How does a binder grip a surface where acidic side chains, exposed backbone and greasy patches lie side by side? Burying a polar group costs it its water, so the binder must supply replacement partners while also fitting the nonpolar parts. That is the problem on this target, a GNAT acetyltransferase domain protein from Bacillales.

Target: MQYYKLQAEELKELGYLNNEVVFGIDQFIGNPNLFNKGYGTIMVCKFIELIINITDAEIIIVDPEFSNERAIRCYEKCGFTKVKTINNESALLMEFINTEI

Starting nanobody: QVQLQESGGGLVAAGGSLRLSCAASGNIDSIFSAGWYRQAPGKERELVASITSRGNTYYADSVKGRFTISRDNAKNTVYLAMASLKPEDTAVYYCAARPARRRKPVYLDKDRILYWGQGTQVTVSS

All structures and binding outcomes here come from computer prediction, with nothing measured at the bench. Numbering runs sequentially along each chain, not by an antibody scheme. Each step changes the current lead, the best design so far, and residues belong to the nanobody unless marked as the target's.

## Step 1

Q: What does I113L, a swap of isomers in CDR3, do?

A: Predicted affinity decreases. Ile113 rests against target Gly15, Tyr16 and Val83, but the leucine variant cannot be placed reliably, so the contacts leave the loss unexplained.

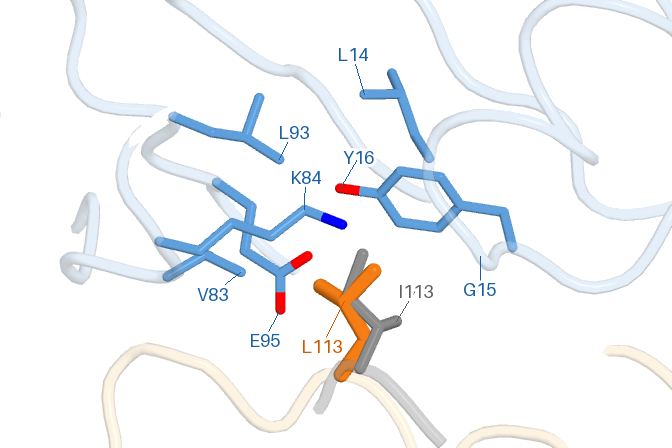
I113L near target Gly15, Tyr16 and Val83, with the old side chain gray, the new one orange and the target blue. Here and below, any dashes link polar atoms that lie close in one sampled model; the text follows the consensus of the predictions, so the two can differ.

## Step 2

Q: How does L108E/L114Y, both in CDR3, fare?

A: Predicted affinity increases greatly, and this becomes the current lead. Leu114 touches only target Leu17. Tyr114 keeps that contact, adds target Tyr16, and hydrogen-bonds to the target's Leu17 backbone and Glu20. Glu108 gives up leucine's contacts with target Phe66, Lys82 and Leu92. Tyrosine, serving greasy and polar neighbors at once, is the likelier cause, though neither change is isolated.

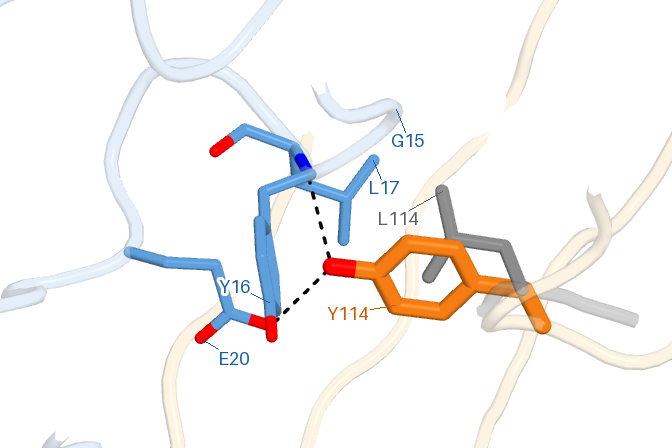
L114Y beside target Tyr16, Leu17 and Glu20.

## Step 3

Q: What about F32Y/S53L/Y114W, one change in each CDR?

A: This is a much poorer predicted binder, with no dependable placement. In the lead, Phe32 covers target Glu58, Ile59 and Ile97, while Ser53 and Tyr114 hydrogen-bond to target Glu58 and Glu20. All three grow, so crowding is plausible.

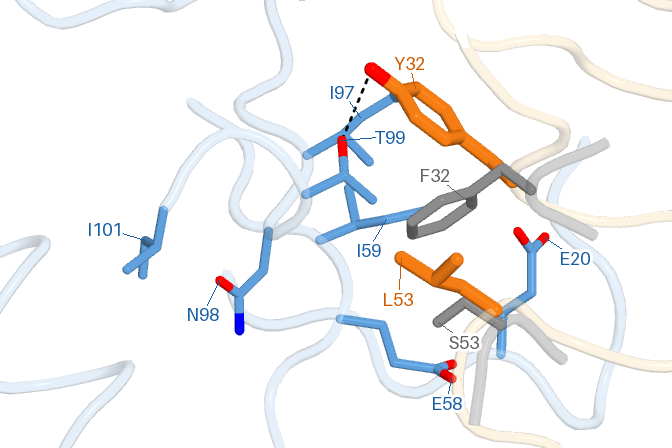
F32Y/S53L near target Glu58, Ile59 and Ile97.

## Step 4

Q: What follows from S33A/R98A/Y114M, in CDR1 and CDR3?

A: Predicted affinity decreases sharply, and the arrangement becomes uncertain. Ser33 and Tyr114 hydrogen-bond to target Glu20, and Arg98 forms a salt bridge with target Glu95. None of the new side chains can do likewise, probably leaving both acids short of partners.

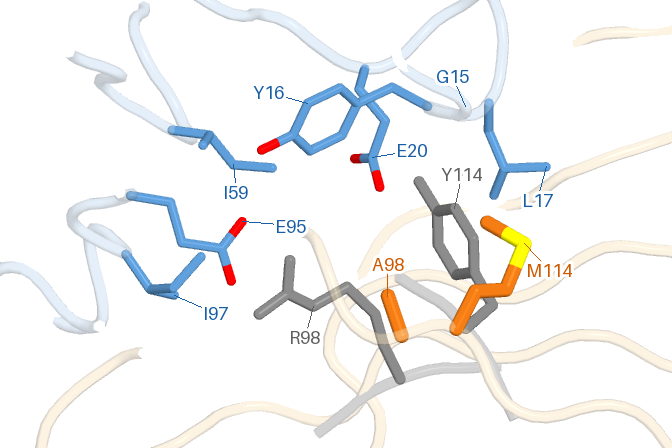
Y114M/R98A overlaid on the earlier pose, near target Leu17, Glu20 and Glu95.

## Step 5

Q: How does S50A/R102K, in CDR2 and CDR3, compare?

A: It is inferior by the score. Ser50 touches target Leu17 and hydrogen-bonds to target Asn19; alanine, lacking the hydroxyl, only grazes them. Lys102 keeps the charge but not arginine's salt bridge to target Glu95, perhaps because it reaches less far.

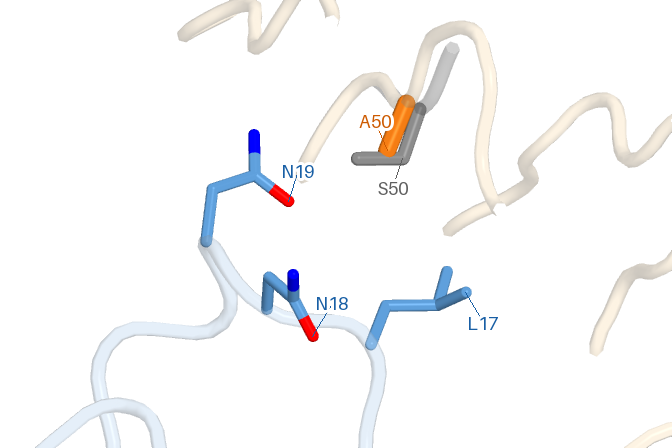
S50A beside target Leu17, Asn18 and Asn19.

## Step 6

Q: What does R54E/Y58N do in CDR2?

A: Predicted affinity decreases steeply, with no trustworthy structure. Arg54 lies along target Asp56, Glu58 and Ile101, pairing with the Glu58 charge, so glutamate would presumably be repelled. Asn58 also lacks the ring that covers target Asn18 and Asn19.

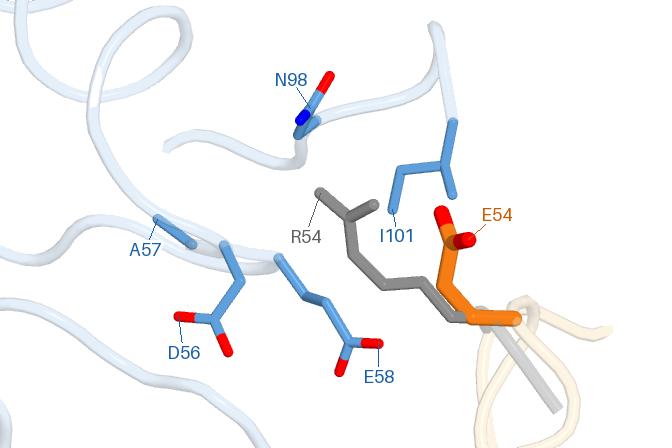
R54E overlaid on the earlier pose, near target Asp56, Glu58 and Ile101.

## Step 7

Q: How does F32L/T52V/Y107L, across the three CDRs, perform?

A: It is a poorer predicted binder. Leu32 retains only target Ile97 from phenylalanine's patch. Val52 matches threonine's shape but cannot keep its hydrogen bond to target Glu58. Leu107 loses tyrosine's hold on target Lys82, Val83 and Lys84. The nanobody resettles, and the Ser33 bond to target Glu20 disappears.

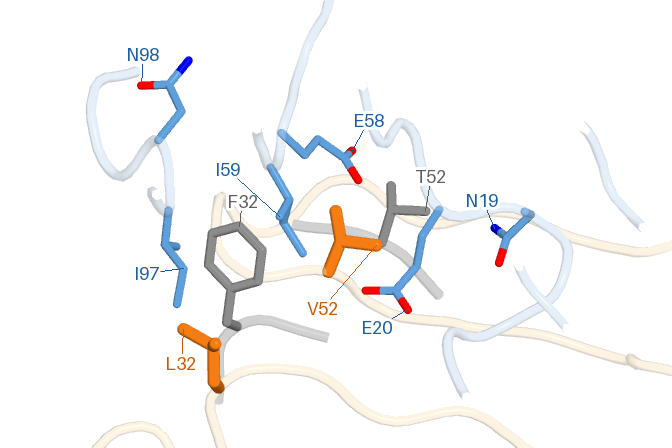
F32L/T52V near target Glu58, Ile59 and Ile97.

## Step 8

Q: What comes of S50T/Y58Q in CDR2?

A: Predicted affinity decreases. Both new side chains add hydrogen bonds to target Asn18, but framework Tyr37 and Leu47 lose contact with target Leu17. Extra bonds at the surface may not repay uncovering that leucine.

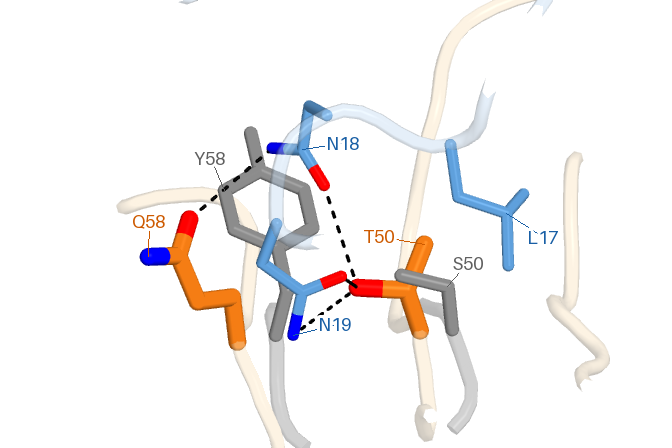
S50T/Y58Q beside target Leu17, Asn18 and Asn19.

## Step 9

Q: What about T57I/K110Y/I113L, in CDR2 and CDR3?

A: The design is superior by the score and becomes the current lead. Where Lys110 has no lasting contact, Tyr110 lies against target Lys82, Val83, Lys84 and Leu92, and neighboring Asp111 gains hydrogen bonds to the target's Thr81 and Lys82 backbone. Position 57 still only brushes target Asn19, and Leu113 keeps isoleucine's partners.

The new ring, suited to valine, leucine and the hydrocarbon stems of lysines, probably drives the gain, though it is not tested alone. I113L, unfavorable by itself in step 1, is accommodated in this setting.

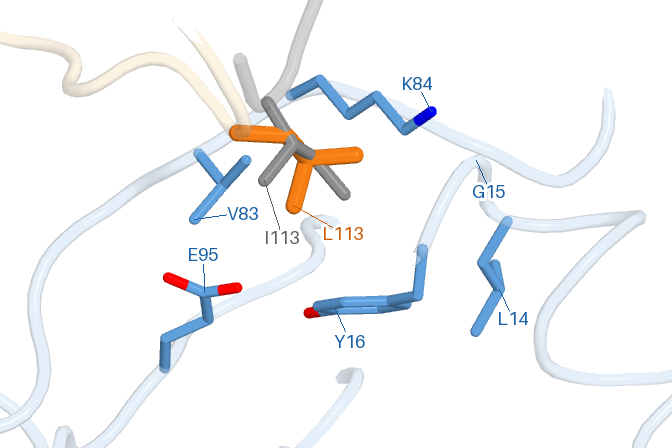
I113L beside target Gly15, Tyr16 and Val83.

## Step 10

Q: How does Y58F/L113F, in CDR2 and CDR3, fare?

A: It is far inferior by the score. Phe58 keeps tyrosine's contacts, and Phe113 adds target Leu14 to leucine's. However, Arg102 loses its bridge to target Glu95, and Tyr114 leaves target Tyr16. The larger residue at 113 may displace its neighbors, though the missing hydroxyl at 58 could also matter.

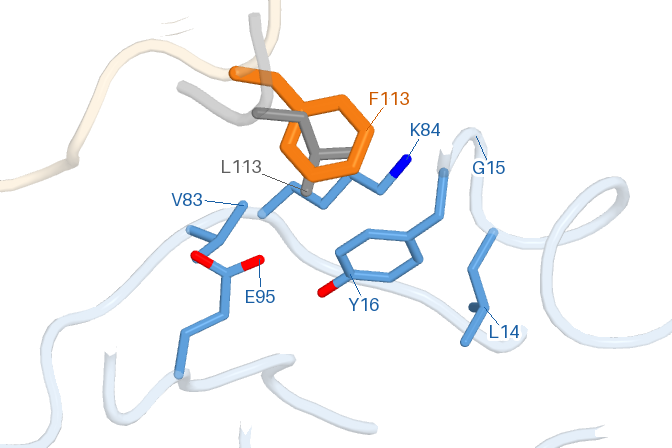
L113F near target Leu14, Gly15, Tyr16 and Val83.

## Step 11

Q: What does S33K do in CDR1?

A: Predicted affinity decreases greatly, and no convincing complex emerges. Ser33 hydrogen-bonds to target Glu20. Lysine offers the complementary charge, but is probably too long for the space serine fills.

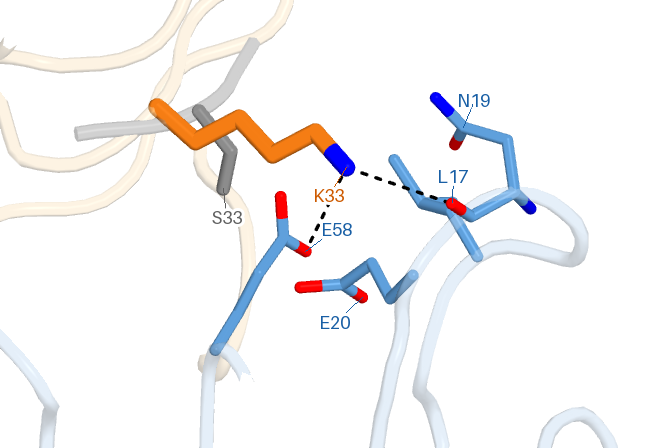
S33K near target Asn19, Glu20 and Glu58.

## Step 12

Q: What is the effect of Y114W in CDR3?

A: The result is a far poorer predicted binder. Tryptophan still touches target Leu17 and bonds to the target's Gly15 backbone, but loses tyrosine's two hydrogen bonds and its contact with target Tyr16. Tyr37 and Leu47 also come off target Leu17. This single change suggests that the site needs tyrosine's shape and hydroxyl, beyond an aromatic ring.

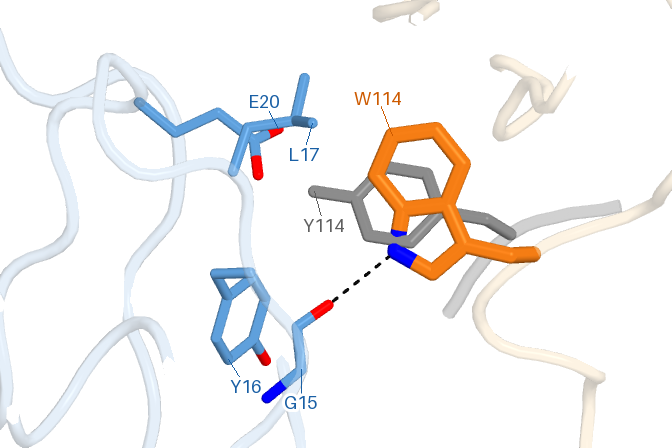
Y114W beside target Gly15, Tyr16, Leu17 and Glu20.

## Step 13

Q: How does F32E/G35A/A100L, around CDR1 and CDR3, compare?

A: Predicted affinity decreases heavily. Glu32 abandons phenylalanine's contacts with target Ile59 and Ile97 and sits near the like-charged target Glu95, a probable repulsion. Ala35 remains marginal, and Leu100 finds no stable partner. The nanobody moves, breaking the Ser33 bond to target Glu20.

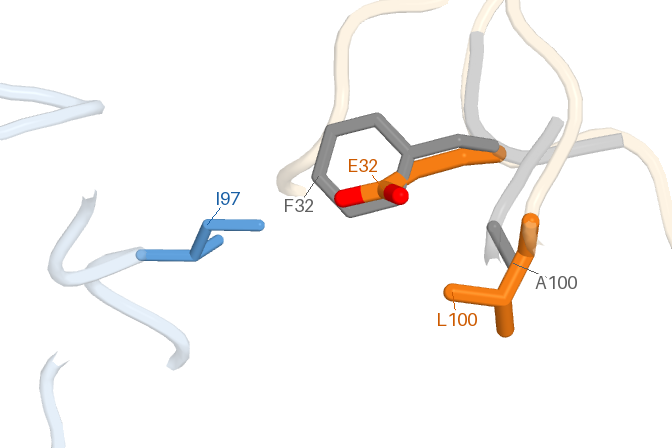
F32E/A100L near target Ile97, with the old binder overlaid on the new pose.

## Step 14

Q: What follows from G35S/R98F/Y114V, in CDR1 and CDR3?

A: The variant is greatly inferior by the score, and its position is unresolved. Phenylalanine cannot reproduce the Arg98 bridge to target Glu95, nor valine the hydrogen bonds of Tyr114. Both losses seem costly; the effect of serine at 35, beside target Leu17, is unknown.

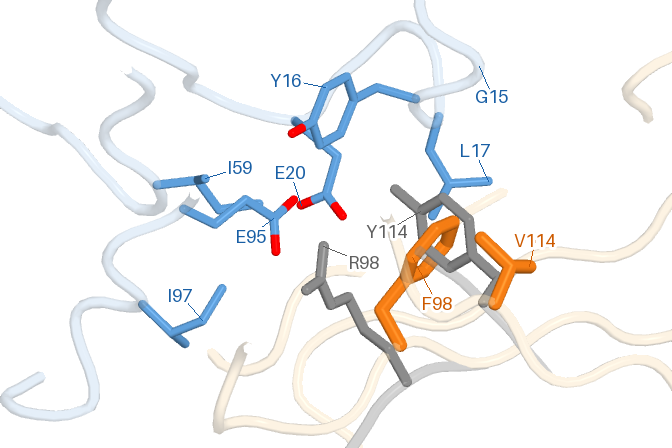
R98F/Y114V overlaid on the earlier pose, near target Leu17, Glu20 and Glu95.

## Step 15

Q: What about F32V/R98L, in CDR1 and CDR3?

A: Predicted affinity decreases sharply, without a reliable binding mode. Valine is probably too short to span target Ile59 and Ile97 as Phe32 does, and leucine offers no charge to target Glu95.

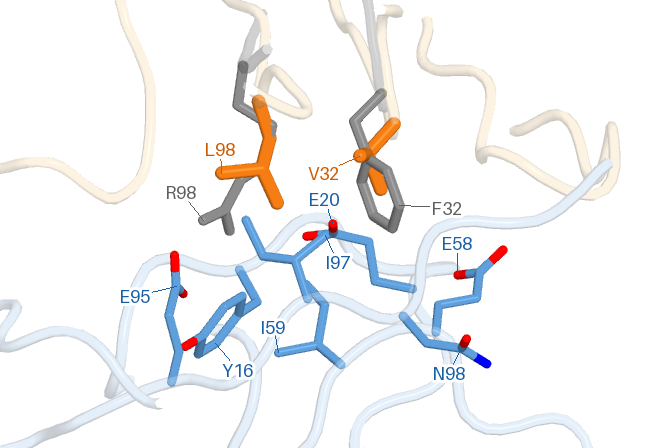
F32V/R98L near target Ile59, Glu95 and Ile97.

## Step 16

Q: How does F32Y/Y110E/D111E, in CDR1 and CDR3, perform?

A: It is a much poorer predicted binder and cannot be positioned with confidence. Glu110 might attract target Lys82 and Lys84, but gives up the ring covering target Val83 and Leu92. Lengthening Asp111 may disturb its bond to target Thr81, and Tyr32 brings a hydroxyl toward the target's isoleucines. Their shares cannot be separated.

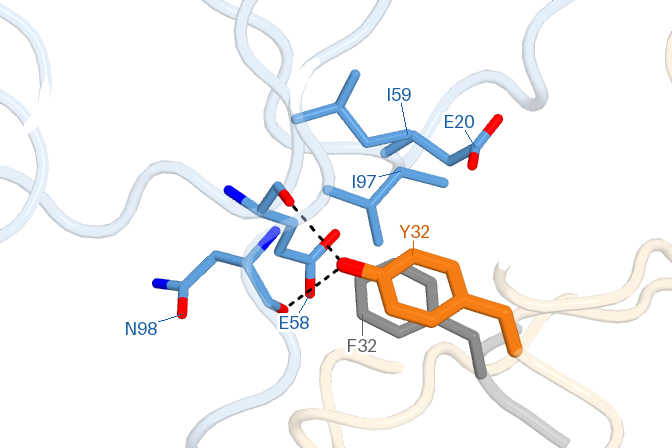
F32Y near target Glu58, Ile59 and Ile97.

## Step 17

Q: What does S53A do in CDR2?

A: Predicted affinity increases, making this the current lead. Serine's hydrogen bond to target Glu58 goes, and alanine only skims that residue and target Ile101. Meanwhile Arg54 gains a bond to the target's Ala57 backbone. Perhaps the hydroxyl is dispensable because Thr52 and Arg54 already serve the acid, and removing it lets the loop settle.

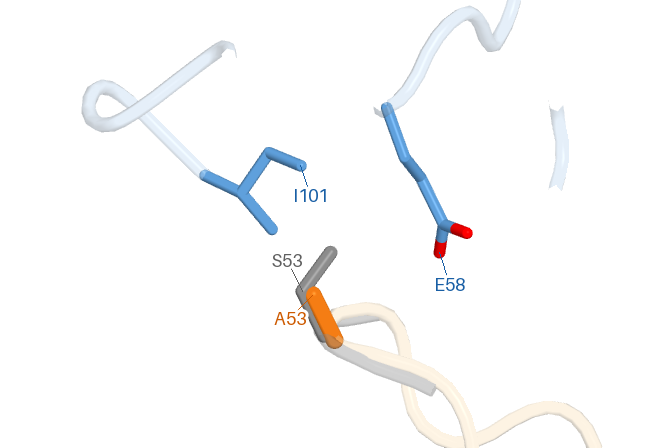
S53A beside target Glu58 and Ile101.

## Step 18

Q: What comes of A34T/T52Y, in CDR1 and CDR2?

A: The design is far inferior by the score, with no credible placement. Thr52 fits against target Asn19 and hydrogen-bonds to target Glu58; tyrosine's hydroxyl would likely overshoot. Ala34 has little contact with target Leu17, but extra bulk there could also interfere.

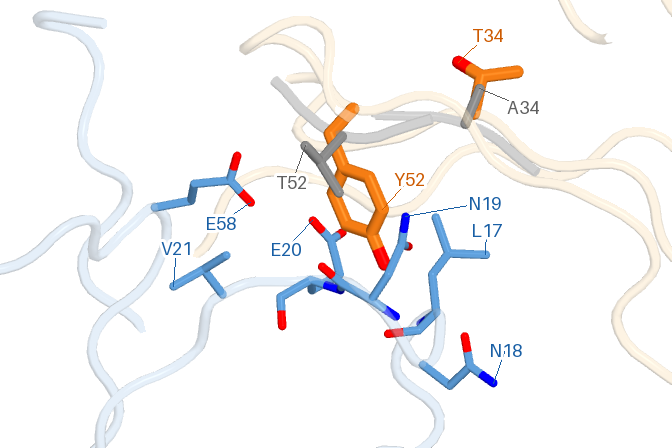
T52Y/A34T overlaid on the earlier pose, near target Leu17, Asn19 and Glu58.

## Step 19

Q: How does F32G/N56Y/R98M, one change per CDR, fare?

A: Predicted affinity decreases greatly, and the complex is ill defined. Glycine removes the ring covering target Ile59, Ile97 and Ile101, and methionine cannot form the Arg98 bridge to target Glu95. Asn56 bonds to target Asn19 through its backbone, so tyrosine's effect there is unclear.

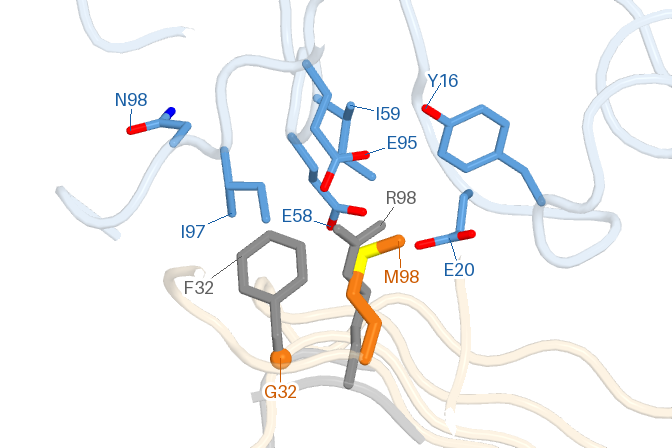
R98M/F32G near target Ile59, Glu95 and Ile97.

## What the target wants

The best design comes from step 17 and carries S53A/T57I/L108E/K110Y/I113L/L114Y. It is a far better predicted binder than the start, with a confidently modelled interface.

Final nanobody: QVQLQESGGGLVAAGGSLRLSCAASGNIDSIFSAGWYRQAPGKERELVASITARGNIYYADSVKGRFTISRDNAKNTVYLAMASLKPEDTAVYYCAARPARRRKPVYEDYDRLYYWGQGTQVTVSS

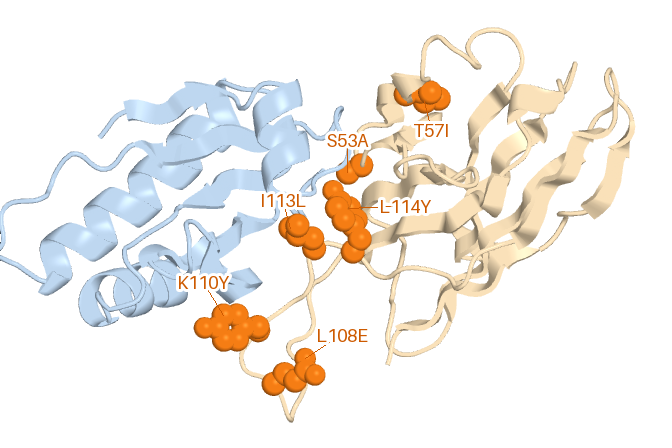
The final complex, target pale blue and nanobody pale orange, with side chains that differ from the start as orange spheres.

The predictions favor rings on three patches: Tyr114 at target Tyr16, Leu17 and Glu20; Tyr110 over target Lys82 to Lys84 and Leu92; and Phe32 on the target's isoleucines. Tyr37 and Leu47 help cover target Leu17, Tyr58 covers target Asn18 and Asn19, and an aliphatic residue at 113 lies beside target Val83.

They also favor well-fitted polar partners: small hydroxyl residues at 33, 50 and 52 for target Glu20, Asn19 and Glu58; Arg54 near target Asp56 and Glu58; Arg98 and Arg102 for target Glu95; and Asp111 for target Thr81. Position 53 does better with alanine than serine.

Most of these preferences are inferred from combined changes, with the firmest evidence at 33, 53 and 114. The predictions argue against acids at 32 or 54, uncharged residues at 98, extra bulk at 33, 52 or 114, and new contacts bought by uncovering target Leu17.